# Fitting a minibinder to a Luteitalea sigma factor

The surface this binder covers mixes grease and charge. Leucines provide a hydrophobic patch, arginines stand around it, and a glutamate sits among them. It belongs to an Ecf-type RNA polymerase sigma factor from an unclassified Luteitalea, and our sequence may represent just one domain of that protein.

Target sequence: MTGAGAPDGLVAGLLAEYGRALRGYFRRATGGGDVADDLVQEVFVRVAAASYEPQGRARAWLFTIAHNVLVQHLRRQPRQTVALHERHEPALPAPQDLRAALDQALQQLPDLDRHVFLLSELGGLTYAEIAASCDLTHASVRSRIFRARLALRERLLPPTAPQVGRLRSSTDDDR

Starting minibinder, 71 residues: SETSEFRAMLRDLIRIFMALQELAEKAGDGDKRAREAIEKAIDVLFDMIIKLVLKLDDLDDDEADKEEDDD

The binder's first helix lies against target P95, L98 and L157. Its second helix runs across target L102, L122, L152 and L156, presenting acidic side chains to nearby arginines.

All structures and binding effects here are computed, and none has been measured. Each mutant is made from, and compared with, the best design so far, called the baseline. Swaps always refer to binder residues.

## L10F and E25D

Problem: Does the L10F, E25D mutant have better predicted binding than the baseline?

Solution: No, it is on a par. The larger F10 keeps the leucine's contact with target P95 and also reaches L98. The shorter D25 gives up a faint touch on target T160, A161 and R166. The extra hydrophobic contact brings no net gain in this pairing, and the baseline stays.

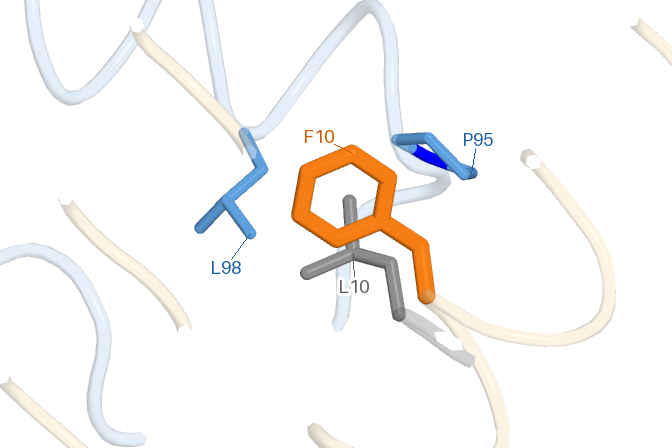
L10F beside target P95 and L98, with the old side chain in gray, the new one in orange and target residues in blue. These views use one predicted model apiece and draw its polar contacts as dashes; the description keeps to bonds found in a majority of the models.

## D47T and D62K

Problem: How does predicted affinity change with D47T and D62K?

Solution: It holds steady. Binder D47 forms a salt bridge with target R149 but sits near the like-charged E121, and threonine removes both attraction and repulsion. K62 still rests against target R20, without the aspartate's salt bridge. Gains and losses may cancel, and neither swap is kept.

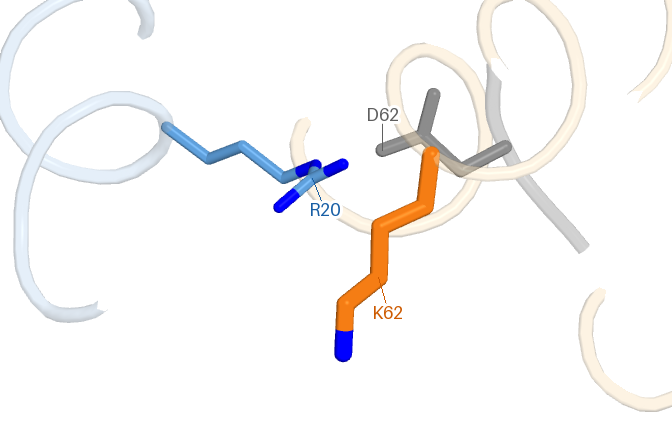
D62K beside target R20.

## D43N

Problem: Does D43N damage modelled binding?

Solution: It doesn't; binding is stable. The salt bridge from binder D43 to target R153 becomes a hydrogen bond. Asparagine is about the same size as aspartate, and a neutral polar partner seems sufficient here. The baseline is unchanged.

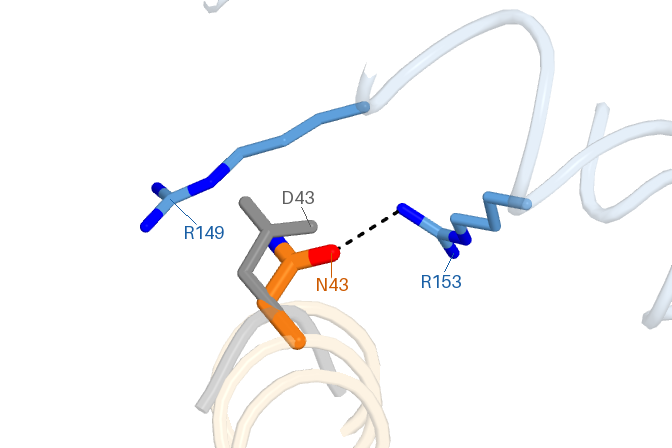
D43N with target R149 and R153.

## R11I

Problem: In which direction does R11I push predicted binding?

Solution: Nowhere; it stays put. Binder R11 leans on target P95, while isoleucine finds no lasting partner. Elsewhere, binder F17 picks up target R153 and binder M18 leaves target L92. The arginine's contact looks dispensable, but with nothing gained, R11 remains.

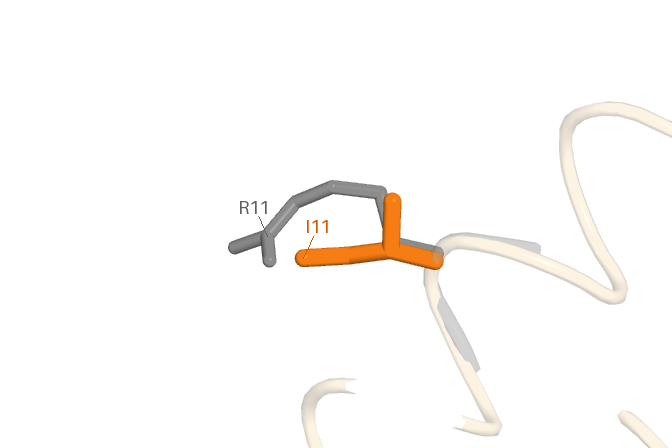
R11I, with the old binder laid onto the new pose and no target residue close enough to draw.

## D61E

Problem: Is D61E expected to make the binder less effective?

Solution: No, it is about equally effective. Glutamate preserves the contact with target R20 and the salt bridge to R23, and its longer chain also lies against R23. Either acid appears to suit this spot, so the baseline keeps D61.

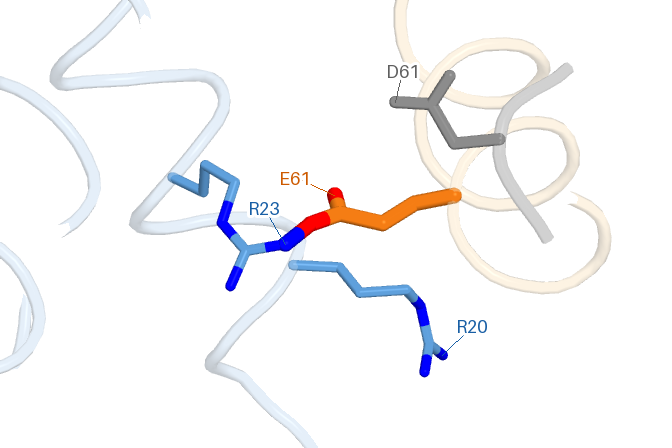
D61E between target R20 and R23.

## R7S and E25R

Problem: Do R7S and E25R improve predicted binding?

Solution: No, it is much the same. Binder position 7 only grazes target P95, whether as arginine or serine. Reversing the charge at 25 removes a marginal contact with target T160, A161 and R166. Neither position seems to contribute much in this pose, and both swaps are dropped.

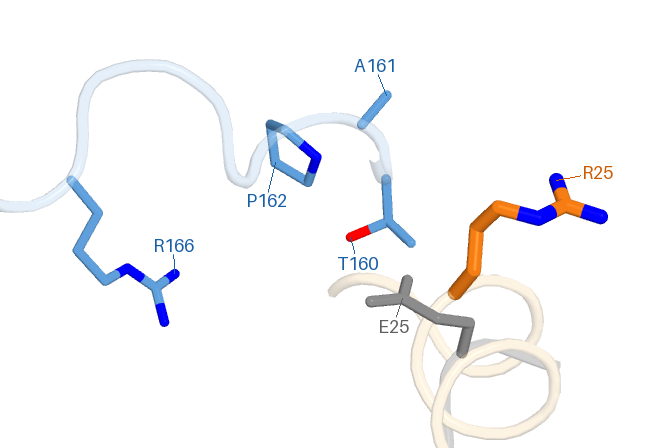
E25R near target T160, A161, P162 and R166.

## L54F and D58E

Problem: What happens to predicted affinity with L54F and D58E?

Solution: It rises. Binder L54 sits against target R28, L102 and L122, and phenylalanine retains these neighbors while extending to E121. E58 stays on target R20 and adds A21. Elsewhere, binder D43 gains a salt bridge and a backbone hydrogen bond with target R149.

Larger side chains plausibly fill this region better, though the swaps arrive together and their shares are unknown. This mutant becomes the baseline.

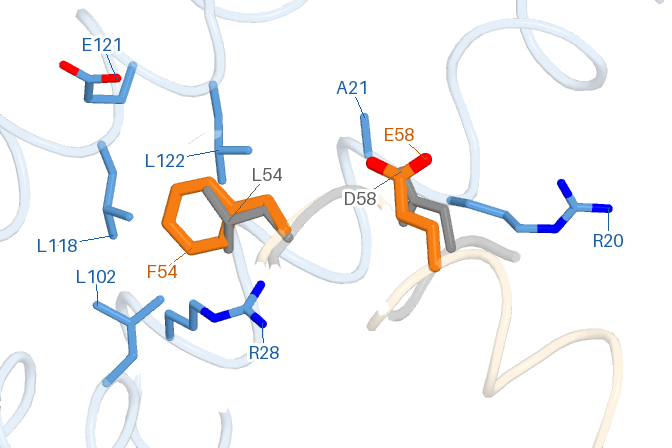
L54F and D58E among target R20, A21, R28, L102, L118, E121 and L122.

## F46Y

Problem: Does F46Y harm predicted binding?

Solution: It does; binding suffers. Binder F46 nestles against target L152, R153 and L156. The tyrosine mutant yields no reliable bound arrangement, so its contacts cannot be read. One possibility is that the added hydroxyl is hard to accommodate in a snug, largely hydrophobic site. F46 stays.

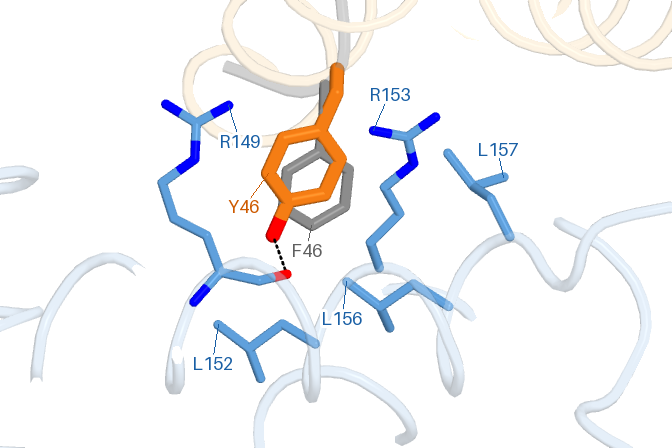
F46Y with target R149, L152, R153, L156 and L157.

## D47S and V53Q

Problem: Which way do D47S and V53Q move modelled binding?

Solution: Upward. S47 gives up the salt bridge to target R149, but replaces repulsion from E121 with a hydrogen bond to it. Q53 covers the same target residues as valine: L98, R99 and L102. Binder D61 also gains a salt bridge with target R99.

The new partnership with E121 is an appealing explanation, although neither swap is tested alone. Both enter the baseline.

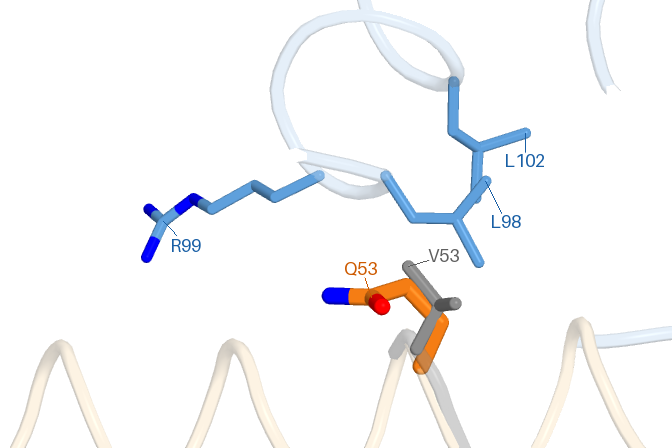
V53Q against target L98, R99 and L102.

## E39A and D43N

Problem: Do E39A and D43N leave the binder less effective in the prediction?

Solution: No, it performs about as well. Alanine loses the salt bridge from binder E39 to target R153. Position 43 trades its salt bridge with target R149 for a hydrogen bond to R153. Neither acid appears essential, and the baseline stands.

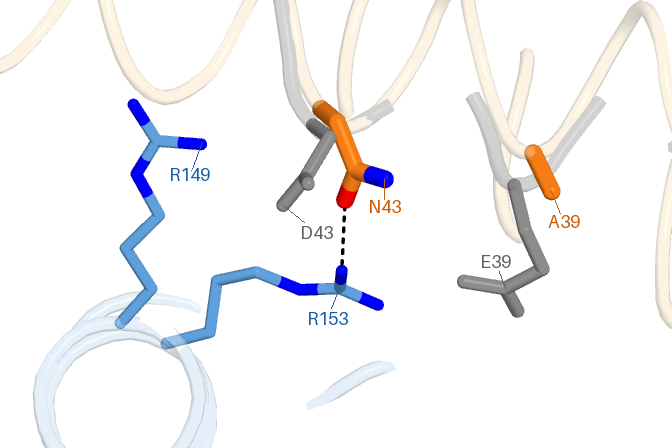
E39A and D43N beside target R149 and R153.

## E39R and D57Q

Problem: Is the E39R, D57Q mutant predicted to bind better than the baseline?

Solution: No, binding declines sharply. R39 loses the salt bridge to target R153. Q57 still touches target R99 but lacks the aspartate's salt bridges to R28 and R99. The hydrogen bond between binder S47 and target E121 also disappears.

Since alanine is tolerated at 39, losing that bridge is unlikely to be the whole story. The cost may come from neutralizing 57, adding positive charge near target arginines, or both. Neither swap is kept.

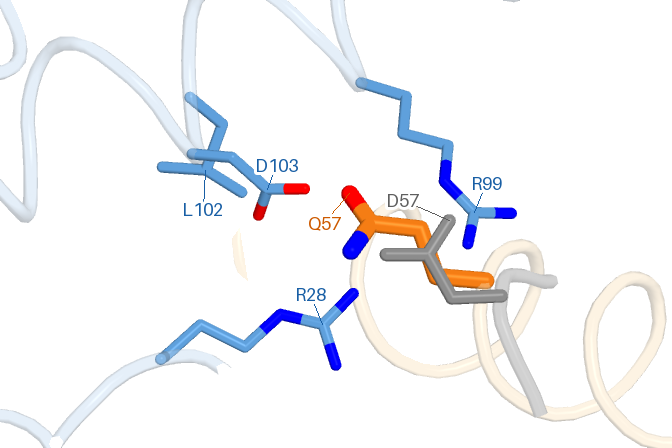
D57Q with target R28, R99, L102 and D103.

## F54M

Problem: How does predicted affinity respond to F54M?

Solution: It falls. Methionine touches the same target residues, R28, L102 and L122, so the contacts alone explain little, although binder K55 now approaches the like-charged target R20. A broad, rigid ring may fill this space better than a flexible chain. F54 stays.

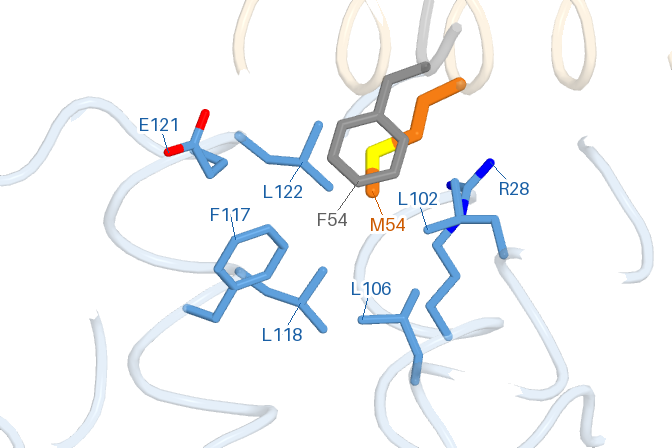
F54M among target R28, L102, L106, F117, L118, E121 and L122.

## S47T and Q53I

Problem: Do S47T and Q53I weaken computed binding?

Solution: They don't; binding is stable. T47 hydrogen-bonds to target R149 in place of E121, and I53 keeps the contacts with target L98, R99 and L102. Binder I14 regains target L98, while binder D61 loses its bridge to R99. Both positions seem to allow some latitude, and the baseline is retained.

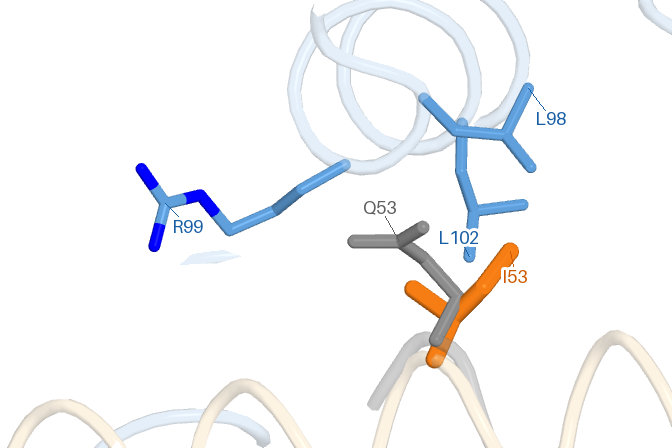
Q53I against target L98, R99 and L102.

## F17E and D57Y

Problem: Where do F17E and D57Y send predicted binding?

Solution: Downward. E17 still reaches target L157 but loses the ring's contact with R153. Y57 lies against target R28, R99 and D103 and hydrogen-bonds to D103, yet cannot form salt bridges with the arginines. Binder F54 also slips away from target R28 and L102.

Losing the acid at 57 again accompanies a decline, though a charge beside hydrophobic L157 could also contribute. Both swaps are discarded.

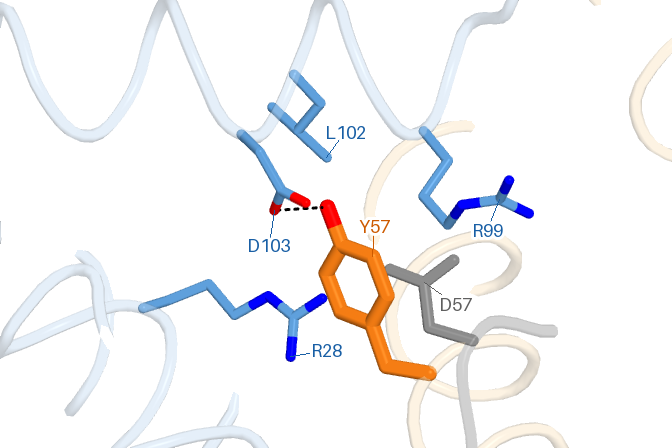
D57Y with target R28, R99, L102 and D103.

## L10V and E39R

Problem: Are L10V and E39R expected to make the binder less effective?

Solution: Yes, less effective. The shorter V10 only brushes target L98, where leucine makes firm contact. R39 abandons the salt bridge to target R153 and rests against S170. Arginine at 39 is again suspect, but weaker packing at 10 could share the blame. The baseline holds.

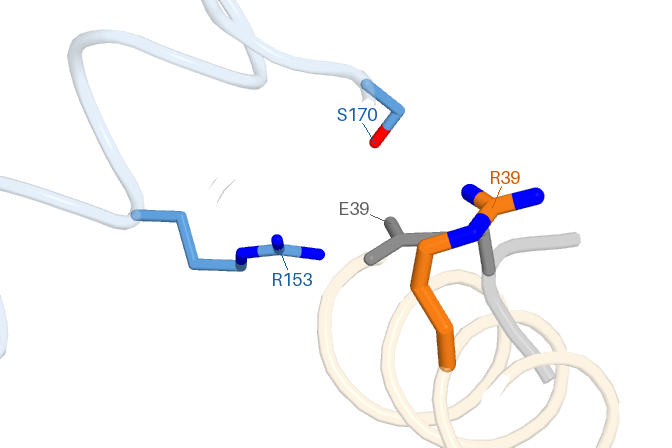
E39R with target R153 and S170.

## I42L

Problem: Does I42L improve predicted binding?

Solution: Yes, it improves. Both side chains only skim target R153, so direct contact doesn't explain the gain. Elsewhere, binder F46 adds target R149 and binder F54 adds target E121. Leucine generally favors helices more than isoleucine does, and it may help the second helix settle. I42L joins the baseline.

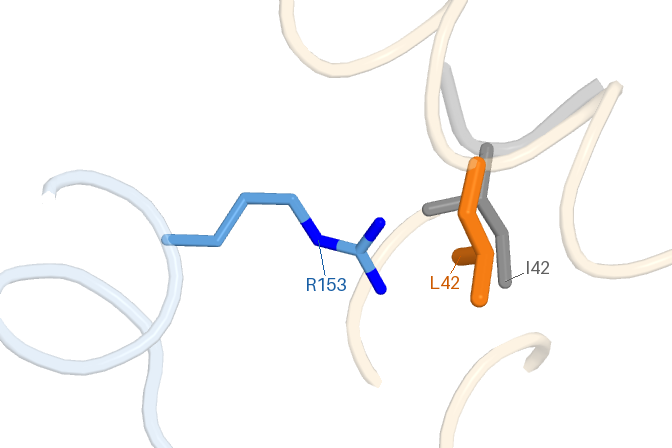
I42L beside target R153.

## M18K and R33E

Problem: What do M18K and R33E do to predicted affinity?

Solution: They leave it about level. Binder M18 rests on target L157, which lysine only grazes. Position 33 has no lasting target contact with either charge. The methionine's contribution appears modest, and neither swap is adopted.

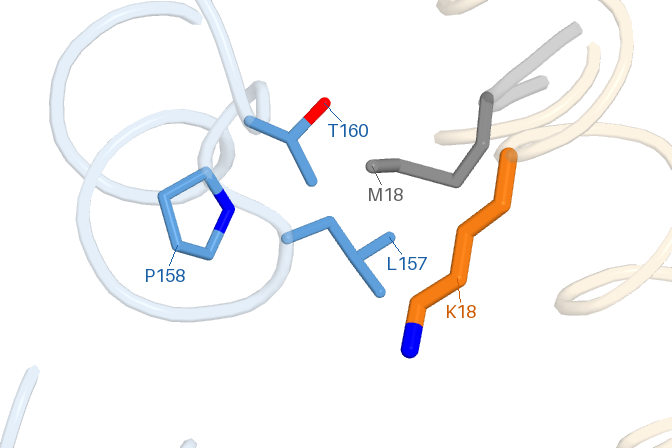
M18K near target L157, P158 and T160.

## What this target wants

The best design carries I42L, D47S, V53Q, L54F and D58E. It is predicted to bind far better than the start, and its modelled interface is confident.

Final sequence: SETSEFRAMLRDLIRIFMALQELAEKAGDGDKRAREAIEKALDVLFSMIIKLQFKLDELDDDEADKEEDDD

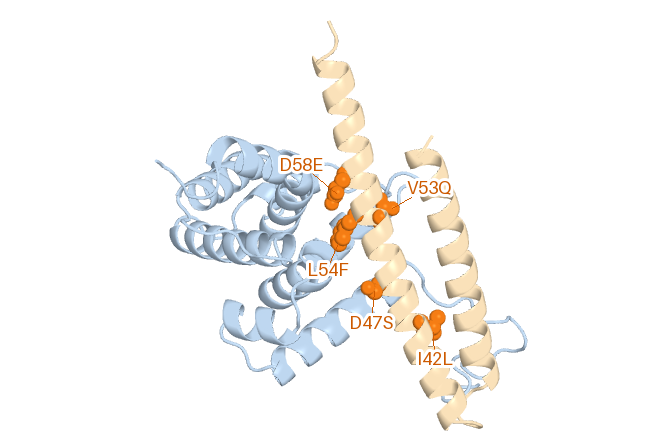
The final complex, with the target in pale blue, the binder in pale orange and side chains that differ from the start as orange spheres.

The predictions favor a hydrophobic core along the binder's second helix. F46 sits against target R149, L152, R153, L156 and L157, I50 meets target L102 and F117, and F54 covers target R28, L102, E121 and L122. Phenylalanine is preferred to tyrosine at 46 and to methionine at 54, and leucine to isoleucine at 42. The first helix adds hydrophobic support, with L10 on target L98 and F17 on target L157.

Around that core, the models favor matching local charge. Binder D57 bridges target R28 and R99, while E58, D62 and D65 gather at target R20. Target E121 takes a hydrogen bond from binder S47 and a salt bridge from binder K51. A small hydroxyl side chain at 47 appears suitable alongside glutamine or isoleucine at 53.

Not every salt bridge seems necessary, since alanine at 39 and asparagine at 43 are tolerated. The predictions do argue against arginine at 39 and against removing the acid at 57, with some caution warranted for valine at 10 and glutamate at 17. Those warnings all come from paired swaps. The clearest advice from single swaps is to keep leucine at 42 and phenylalanine at both 46 and 54.